# A nanobody against a DUF1493 family protein, residue by residue

The surface this nanobody covers lies mostly near the C-terminus of its target, a DUF1493 family protein from an unclassified Duganella. There, two helical stretches and the loop between them present a mix of hydrophobic side chains, charged groups and exposed backbone.

Target sequence: MKNYIWNELENFVRKEVGVFPAKILKRDTSLEDDLDVTGDDSDIFMEKFFGHFQVNVGDFDIDRYFSGEGGGLLGMLTKAILLKNAGKPNKIPLTLGMLEKAIVLKIWDTKQIESGI

Starting nanobody: QVQLVESGGGLVQAGGSLRLSCAASGSISPFIQMGWYRQAPGKQREVVATSNSNGLTNYADSVKGRFTISRDNDKNTVDLQMNNLKPEDTADYYCRAVQLDPDDYLEVYWGQGTQVTVSS

Predicted complex (target, then binder):
Amino acid sequence: MKNYIWNELENFVRKEVGVFPAKILKRDTSLEDDLDVTGDDSDIFMEKFFGHFQVNVGDFDIDRYFSGEGGGLLGMLTKAILLKNAGKPNKIPLTLGMLEKAIVLKIWDTKQIESGI
Amino acid sequence: QVQLVESGGGLVQAGGSLRLSCAASGSISPFIQMGWYRQAPGKQREVVATSNSNGLTNYADSVKGRFTISRDNDKNTVDLQMNNLKPEDTADYYCRAVQLDPDDYLEVYWGQGTQVTVSS
């Protein structure tokens, strides 16, 4: 059962992100840092993820895991301004293992999905 | 080890109601999720409703407004109140429970199932 869900998740990620065949995907692989899923691509990826695996959005907060919209220099400047006003950044890597947990639970439950991080 | 025992299934006329109950035994650790799945003849098993330990609930679109999941964490039980039943709700209903083990893996447990038949 665990291998079936992982295989389906890996296939989905490779298709949606366009991952090179030689790249090894692991449960600790990060969407933003390792796979460059940022900006509008993060919104699109997560929308397709929830739809494809029929996972209830639950308490998912995209800003908890991804940089702000618009990547690149302008996005970086915008984020720097927001961080100055908000204090410390609270950025948590969203990993493939966390996606796997969401598929098993059929709902995004932030506390349970981030357990063990 | 962990055992899940369902009860409450049976035959009911369309528009009627049933209450399913599931009791978990054989575990000291709490379950992070308990819920109900169903499988109609010739179809794949699908989620009906889930209840997380923090109160988050999930319902299949086809049962929203008709089914209500409720949970008693002290007794490790989960119930499914099914109202306004339709013939398409006919299925084997399975209790499912999920624990987080110490290595951060999810352990999934299933009951043996209880049959619900809704006659037209």
């Amino acid at each position: 059962m665990k291998n079936y869900i992982w295989n389906e998740l890996e296939n989905f990620v490779r298709k949606e992100v366009g991952v090179f065949p030689a790249k090894i995907l692991k449960r600790d692989t990060s969407l933003e840092d390792d796979l460059d899923v940022t900006g509008d691509d993060s919104d699109i990826f997560m929308e397709k993820f929830f739809g494809h695996f029929q996972v209830n959005v639950g308490d998912f907060d995209i800003d908890r895991y991804f940089s702000g919209e618009g990547g690149g220099l302008l996005g970086m400047l915008t984020k720097a301004i927001l961080l100055k006003n908000a204090g410390k950044p609270n950025k948590i890597p969203l990993t493939l293992g966390m996606l796997e947990k969401a598929i098993v639970l059929k709902i995004w439950d932030t506390k349970q999905i981030e357990s063990g991080i | 080890q962990v055992q899940l025992v369902e009860s409450g299934g049976g035959l009911v006329q369309a528009g009627g109601s049933l209450r399913l109950s599931c009791a978990a035994s054989g575990s000291i650790s709490p379950f992070i999720q308990m819920g109900w799945y169903r499988q109609a003849p010739g179809k794949q098993r699908e989620v009906v409703a889930t209840s997380n330990s923090n109160g988050l609930t999930n319902y299949a679109d086809s049962v929203k407004g008709r089914f209500t999941i409720s949970r008693d964490n002290d007794k490790n039980t989960v119930d499914l109140q099914m109202n306004n039943l339709k013939p398409e709700d006919t299925a084997d209903y399975y209790c499912r429970a999920v624990q987080l083990d110490p290595d951060d893996y999810l352990e999934v447990y299933w009951g043996q199932g209880t049959q619900v038949t809704v006659s037209s």

Every structure and binding outcome described here comes from computational prediction, not measurement. Residues are numbered sequentially along each chain, without an antibody numbering scheme.

At the start, the binder's CDR1 meets target L105 and Q112, CDR2 lies over the loop carrying target I107 and D109, and CDR3 covers the helix bearing target K101, V104 and L105. Each trial mutates the best design so far, called the parent. Mutations are always in the binder.

## CDR1 and CDR3 beside the target's helices

Trial 1 combines I32V and L100E. Binder I32 rests against target Q112, while binder L100 only grazes target S115. Could these mutations weaken the interaction?

Prediction: Unlikely; they should strengthen it, and the variant becomes the parent.

V32 keeps the contact with target Q112. E100 forms a salt bridge with target K101 and a hydrogen bond to S115, and binder Y105 settles against target K2 and R27. Glutamate plausibly suits this polar spot better than leucine, though the trial cannot separate the two mutations.

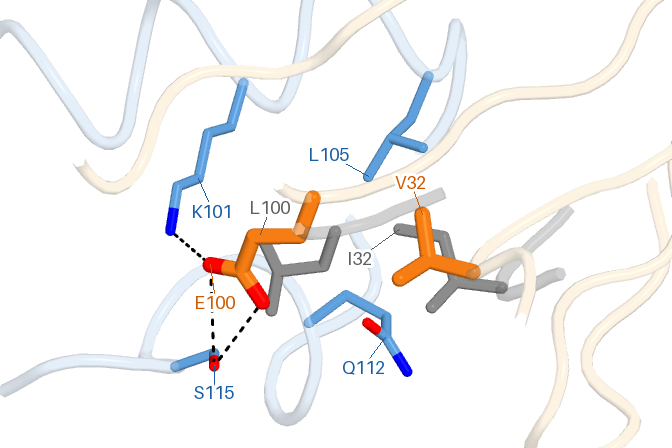
I32V and L100E near target K101, Q112 and S115, with old side chains in gray, new ones in orange and target residues in blue. Only one of the repeated predictions is pictured each time, with dashes for its possible hydrogen bonds; the text goes by what most predictions agree on, which may be fewer bonds.

Trial 2 makes D101G, D104G and Y105I in CDR3. Binder D101 brushes target K2, binder D104 pairs with the charge of target K101, and binder Y105 lies against target K2 and R27. Does this set favour or disfavour binding?

Prediction: It favours binding, and all three mutations carry forward.

G101 has no stable contact, G104 just reaches target K101, and I105 leans on target R27. The D104 salt bridge is gone, as is one between binder E107 and target K2. These losses do not explain the gain; perhaps the glycines let the loop settle with less strain.

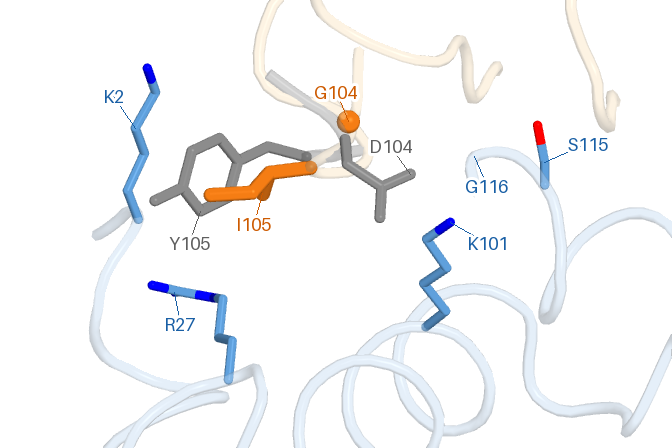
Y105I and D104G with target K2, R27 and K101.

Trial 3 is V32Y, at the valine that sits against target Q112. Does it undermine what the parent already does well?

Prediction: Yes, it undermines binding severely, so V32 stays.

The tyrosine still touches target Q112 and adds a hydrogen bond to S115, so the contacts alone do not account for the drop. The large ring may be hard to accommodate where a compact side chain fits.

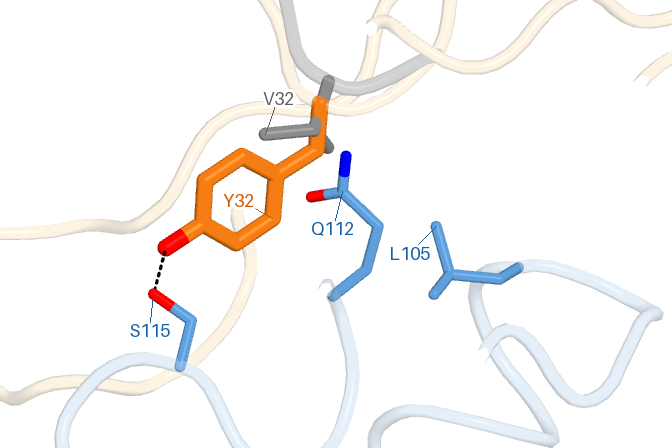
V32Y with target L105, Q112 and S115.

## Around target V104 and L105

Trial 4 brings together R96G, V98I and L106Y. Binder R96 hydrogen-bonds to the backbone of target V104, binder V98 touches that same valine, and binder L106 nestles among target K101, V104 and L105. Which binds more strongly, variant or parent?

Prediction: The parent, by a wide margin.

The variant cannot be placed reliably on the target. Glycine cannot replace arginine's side-chain hydrogen bond, and the larger residues may crowd the helix, but no single mutation can be blamed.

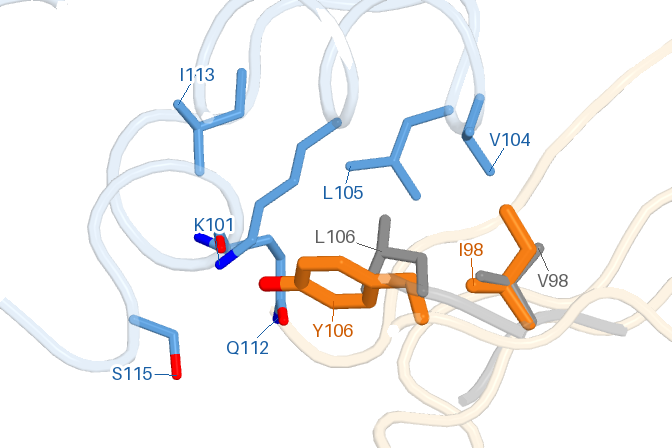
L106Y and V98I overlaid on the parent's pose, with target K101, V104 and L105.

Trial 5 makes T57S, R96P and G104L. Binder T57 and G104 lightly touch target I107 and K101, respectively, while binder R96 bonds to the target's V104 backbone. Does binding get worse or better?

Prediction: Much worse, most likely.

No convincing bound arrangement emerges. Losing R96 is a feature shared with trial 4, and proline could also distort the strand leading into CDR3. The other two mutations may contribute.

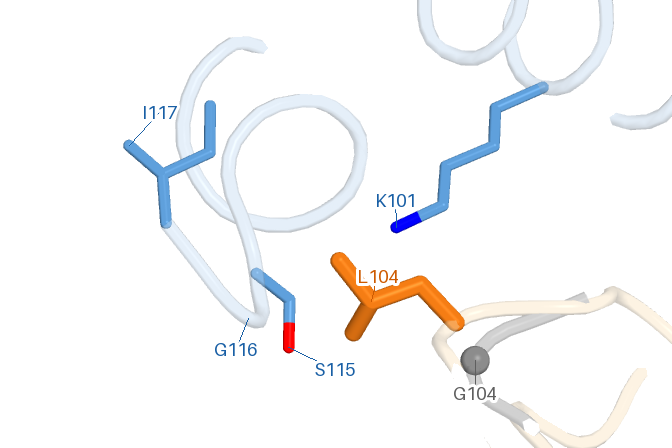
G104L overlaid on the parent's pose, with target K101, S115 and I117.

Trial 6 pairs Q33W with E100N. Binder Q33 lies against target L105 and hydrogen-bonds to its backbone, and binder E100 bonds to target S115. How does the pair compare with the parent?

Prediction: It probably falls far short of the parent.

Its position on the target is too uncertain to read contacts from. Tryptophan may be too bulky to reproduce glutamine's approach to the backbone, while asparagine shortens position 100 and removes its charge.

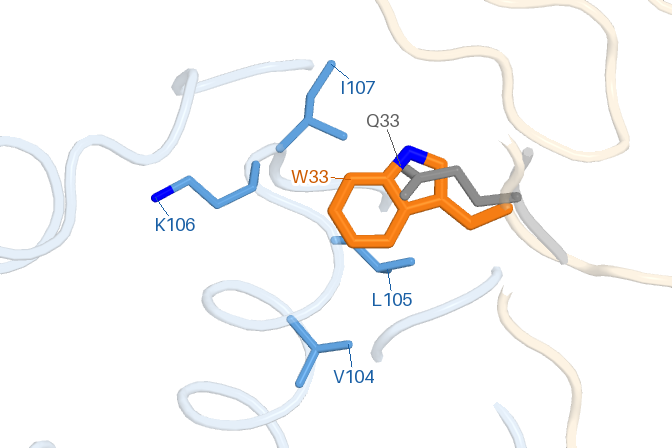
Q33W overlaid on the parent's pose, with target V104, L105 and I107.

Trial 7 introduces Q33V and R96W. The original side chains hydrogen-bond to the target backbone at L105 and V104, respectively. Could these mutations weaken the interaction?

Prediction: Yes, they likely weaken it greatly.

The modelled complex has no dependable geometry. Valine's side chain cannot form hydrogen bonds, and tryptophan lacks arginine's flexible reach, so either could leave the target backbone without its partner.

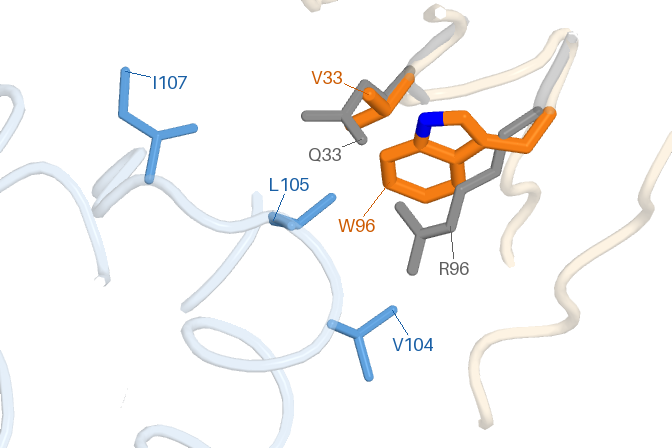
Q33V and R96W overlaid on the parent's pose, with target V104, L105 and I107.

## Along the target from K101 to S115

Trial 8 is E100R, replacing the glutamate that hydrogen-bonds to target S115. Does reversing the charge favour or disfavour binding?

Prediction: It disfavours binding, and E100 is retained.

The arginine touches target S115 and bonds to the backbone of Q112, but it also brings a positive charge close to target K101. Repulsion probably outweighs the new contacts, which fits glutamate's showing in trial 1.

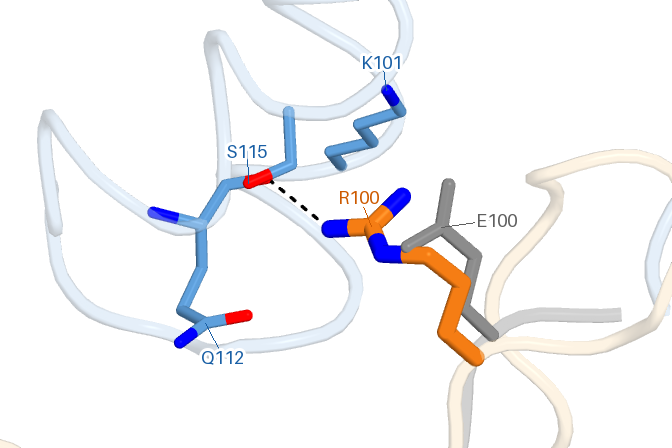
E100R with target K101, Q112 and S115.

Trial 9 combines S53N, N54S and L106H. Binder S53 and N54 hydrogen-bond to target Q112 and D109, respectively, and binder L106 covers target K101, V104 and L105. Does this set undermine the parent's hold?

Prediction: Yes, and badly.

The variant finds no well-defined placement. A polar histidine seems a poor substitute for leucine on a largely hydrophobic patch, although the CDR2 mutations could matter too.

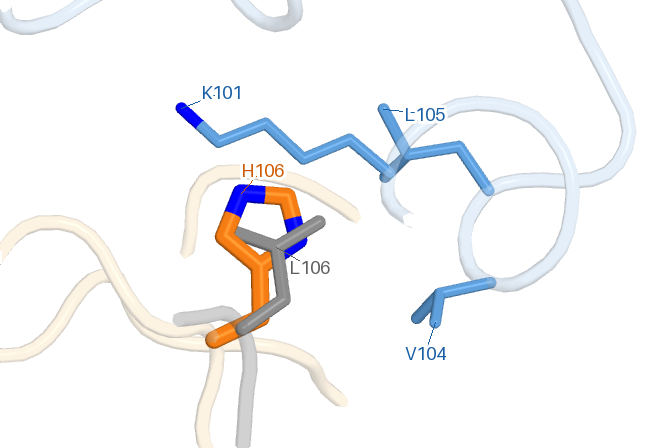
L106H overlaid on the parent's pose, with target K101, V104 and L105.

Trial 10 makes Q33V alone, at the glutamine that touches target L105 and bonds to its backbone. Which binds more strongly, variant or parent?

Prediction: The parent appears far stronger.

This mutation is enough to leave the binding mode unresolved, even with binder R96 intact. Valine is short, branched and nonpolar, so the likely cost is glutamine's reach and its hydrogen bond.

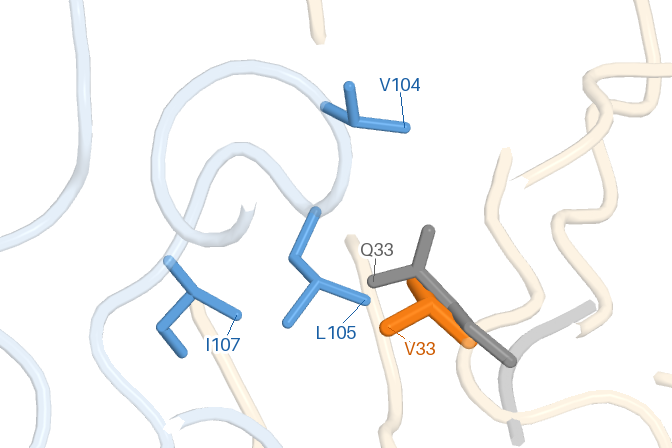
Q33V with target V104, L105 and I107.

## The target's I107 loop and its neighbours

Trial 11 pairs Q33L with L56R. Binder Q33 engages target L105 and its backbone, while binder L56 lies across target I107 and D109. Does binding get worse or better?

Prediction: Far worse, most likely.

Arginine might seem a natural partner for target D109, but no trustworthy complex emerges to support that pairing. Leucine at 33 lacks a polar tip, just as valine does, which could be enough to explain the result.

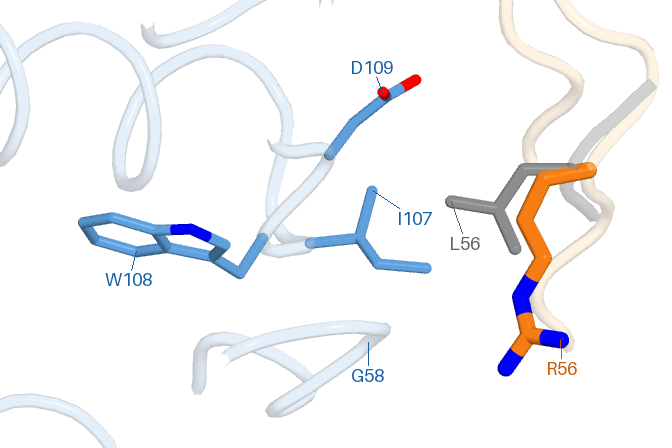
L56R overlaid on the parent's pose, with target I107, W108 and D109.

Trial 12 is N54D, at the asparagine that hydrogen-bonds to target D109. How does this variant compare with the parent?

Prediction: It probably outperforms the parent, and it takes over that role.

The hydrogen bond disappears, and the new aspartate sits near the like charge of target D109. That would normally be unfavourable, so the contacts do not explain the improvement.

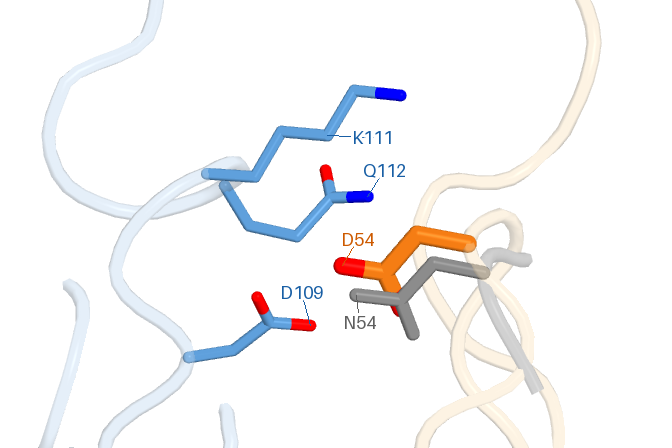
N54D with target D109, K111 and Q112.

Trial 13 applies Q33V to the parent that now carries D54. Binder Q33 still rests on target L105 and bonds to its backbone. Could the mutation weaken the interaction in this setting?

Prediction: Yes, it likely weakens it sharply.

As in trial 10, the binder has no reliable placement. The change in CDR2 apparently does not relieve the need for glutamine's backbone contact.

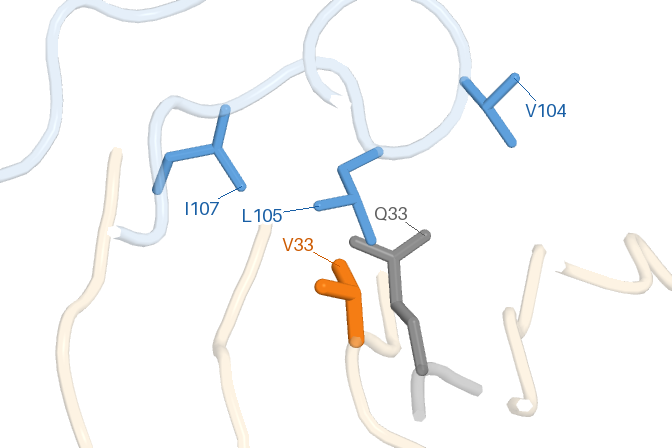
Q33V beside target V104, L105 and I107.

Trial 14 makes S53R, N58K and R96P. Binder S53 bonds to target Q112, and binder N58 bonds to target N56 while touching it and I107. Binder R96 meets the target's V104 backbone. Does the combination favour or disfavour binding?

Prediction: It strongly disfavours binding.

The model cannot settle on a bound orientation. Long, positive side chains may fit poorly in place of the short polar ones in CDR2, but their effect cannot be separated from that of R96P.

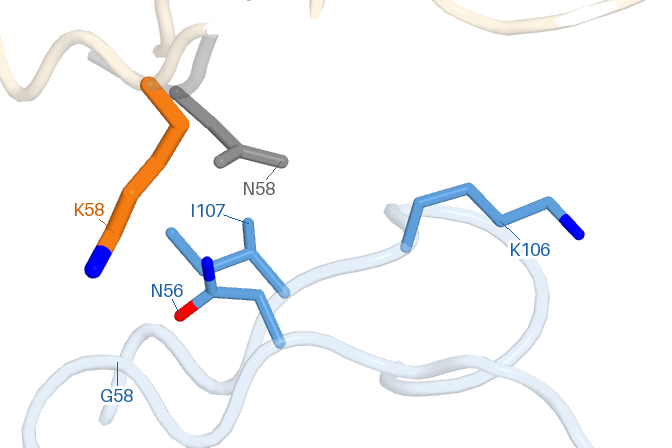
N58K overlaid on the parent's pose, with target N56, K106 and I107.

## Across the binder's three loops

Trial 15 is L106G, at the CDR3 leucine seated against target K101, V104 and L105. Does it undermine what the parent does well?

Prediction: Yes, it undermines binding heavily.

Removing this side chain alone leaves no credible docked structure. Leucine probably supplies important hydrophobic packing against the helix, and glycine may also loosen the loop.

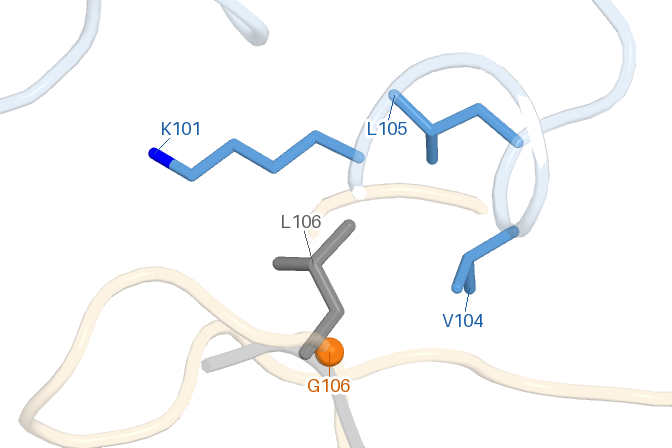
L106G overlaid on the parent's pose, with target K101, V104 and L105.

Trial 16 restores three starting residues through V32I, D54N and E100L. Binder V32 touches target Q112, binder D54 sits near target D109, and binder E100 bonds to target S115. Which binds more strongly, variant or parent?

Prediction: The parent, by a long way.

I32 contacts target L105 as well as Q112, and N54 regains its hydrogen bond to target D109, while L100 finds no lasting partner. The result agrees with trials 1 and 12, though each reversal's share is unknown.

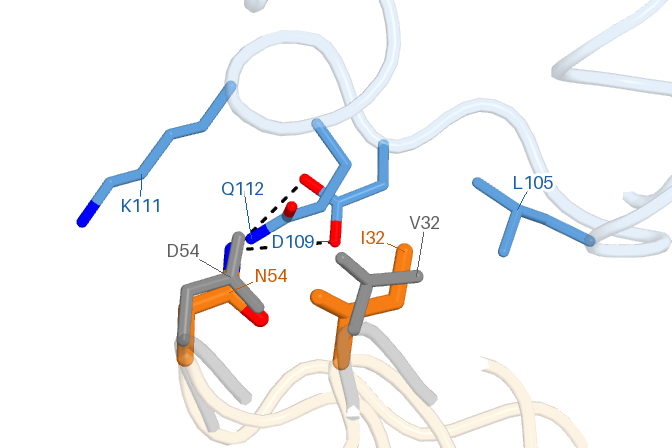
D54N and V32I with target L105, D109 and Q112.

Trial 17 combines Q33S, L56I and G104E. Binder Q33 bonds to the target's L105 backbone, binder L56 covers target I107 and D109, and binder G104 skims target K101. Does binding get worse or better?

Prediction: Much worse, most likely, so the parent stands.

The pose is too uncertain to show whether the glutamate reaches target K101. Serine is polar but may be too short to stand in for glutamine, and the other mutations could add to the loss.

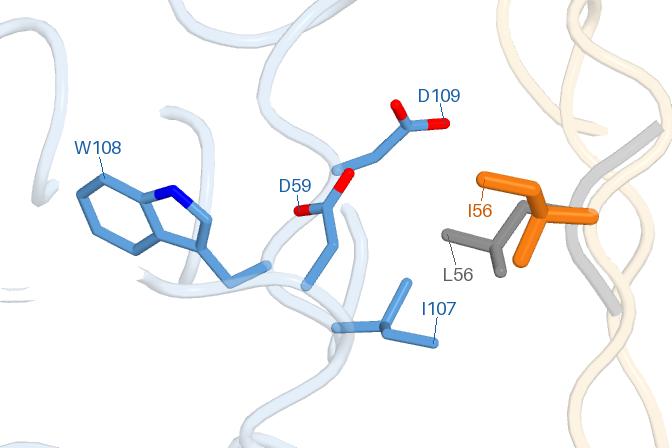
L56I overlaid on the parent's pose, with target I107, W108 and D109.

## What this target wants from a binder

The best design comes from trial 12 and carries I32V, N54D, L100E, D101G, D104G and Y105I.

Final nanobody: QVQLVESGGGLVQAGGSLRLSCAASGSISPFVQMGWYRQAPGKQREVVATSNSDGLTNYADSVKGRFTISRDNDKNTVDLQMNNLKPEDTADYYCRAVQEGPDGILEVYWGQGTQVTVSS

It is predicted to bind far better than the starting design, with moderate confidence in the modelled interface. In that model, binder D103 and E107 form salt bridges with target K2, and binder I105 lies against target K2 and R27.

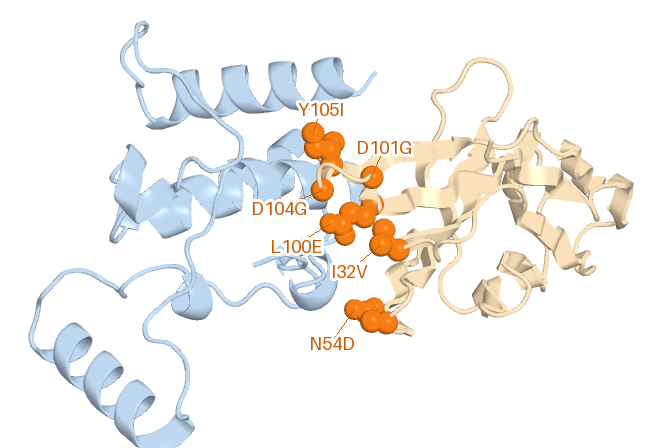
The whole final complex, with the target in pale blue, the binder in pale orange and side chains that differ from the start as orange spheres.

The predictions favour a binder anchored around target V104 and L105. Single mutations make the clearest case for binder Q33, whose long polar side chain reaches the target backbone, and binder L106, which supplies hydrophobic packing. Binder R96 also looks worth keeping for its backbone hydrogen bond, although it is only ever changed alongside other residues.

Around that core, they favour a compact residue at binder position 32, glutamate at 100 and, for reasons the contacts leave open, aspartate at 54. Glycines at 101 and 104 with isoleucine at 105 are supported as a group. In CDR2, the best model keeps hydrophobic L56 and the short hydrogen-bonding residues N52, S53 and N58, none of them tested alone.

The predictions argue against tyrosine at binder position 32, a positive charge at 100 beside target K101, and giving up the side chains of binder Q33 or L106. An added hydrogen bond is not enough reason to keep a mutation whose size or charge fits poorly.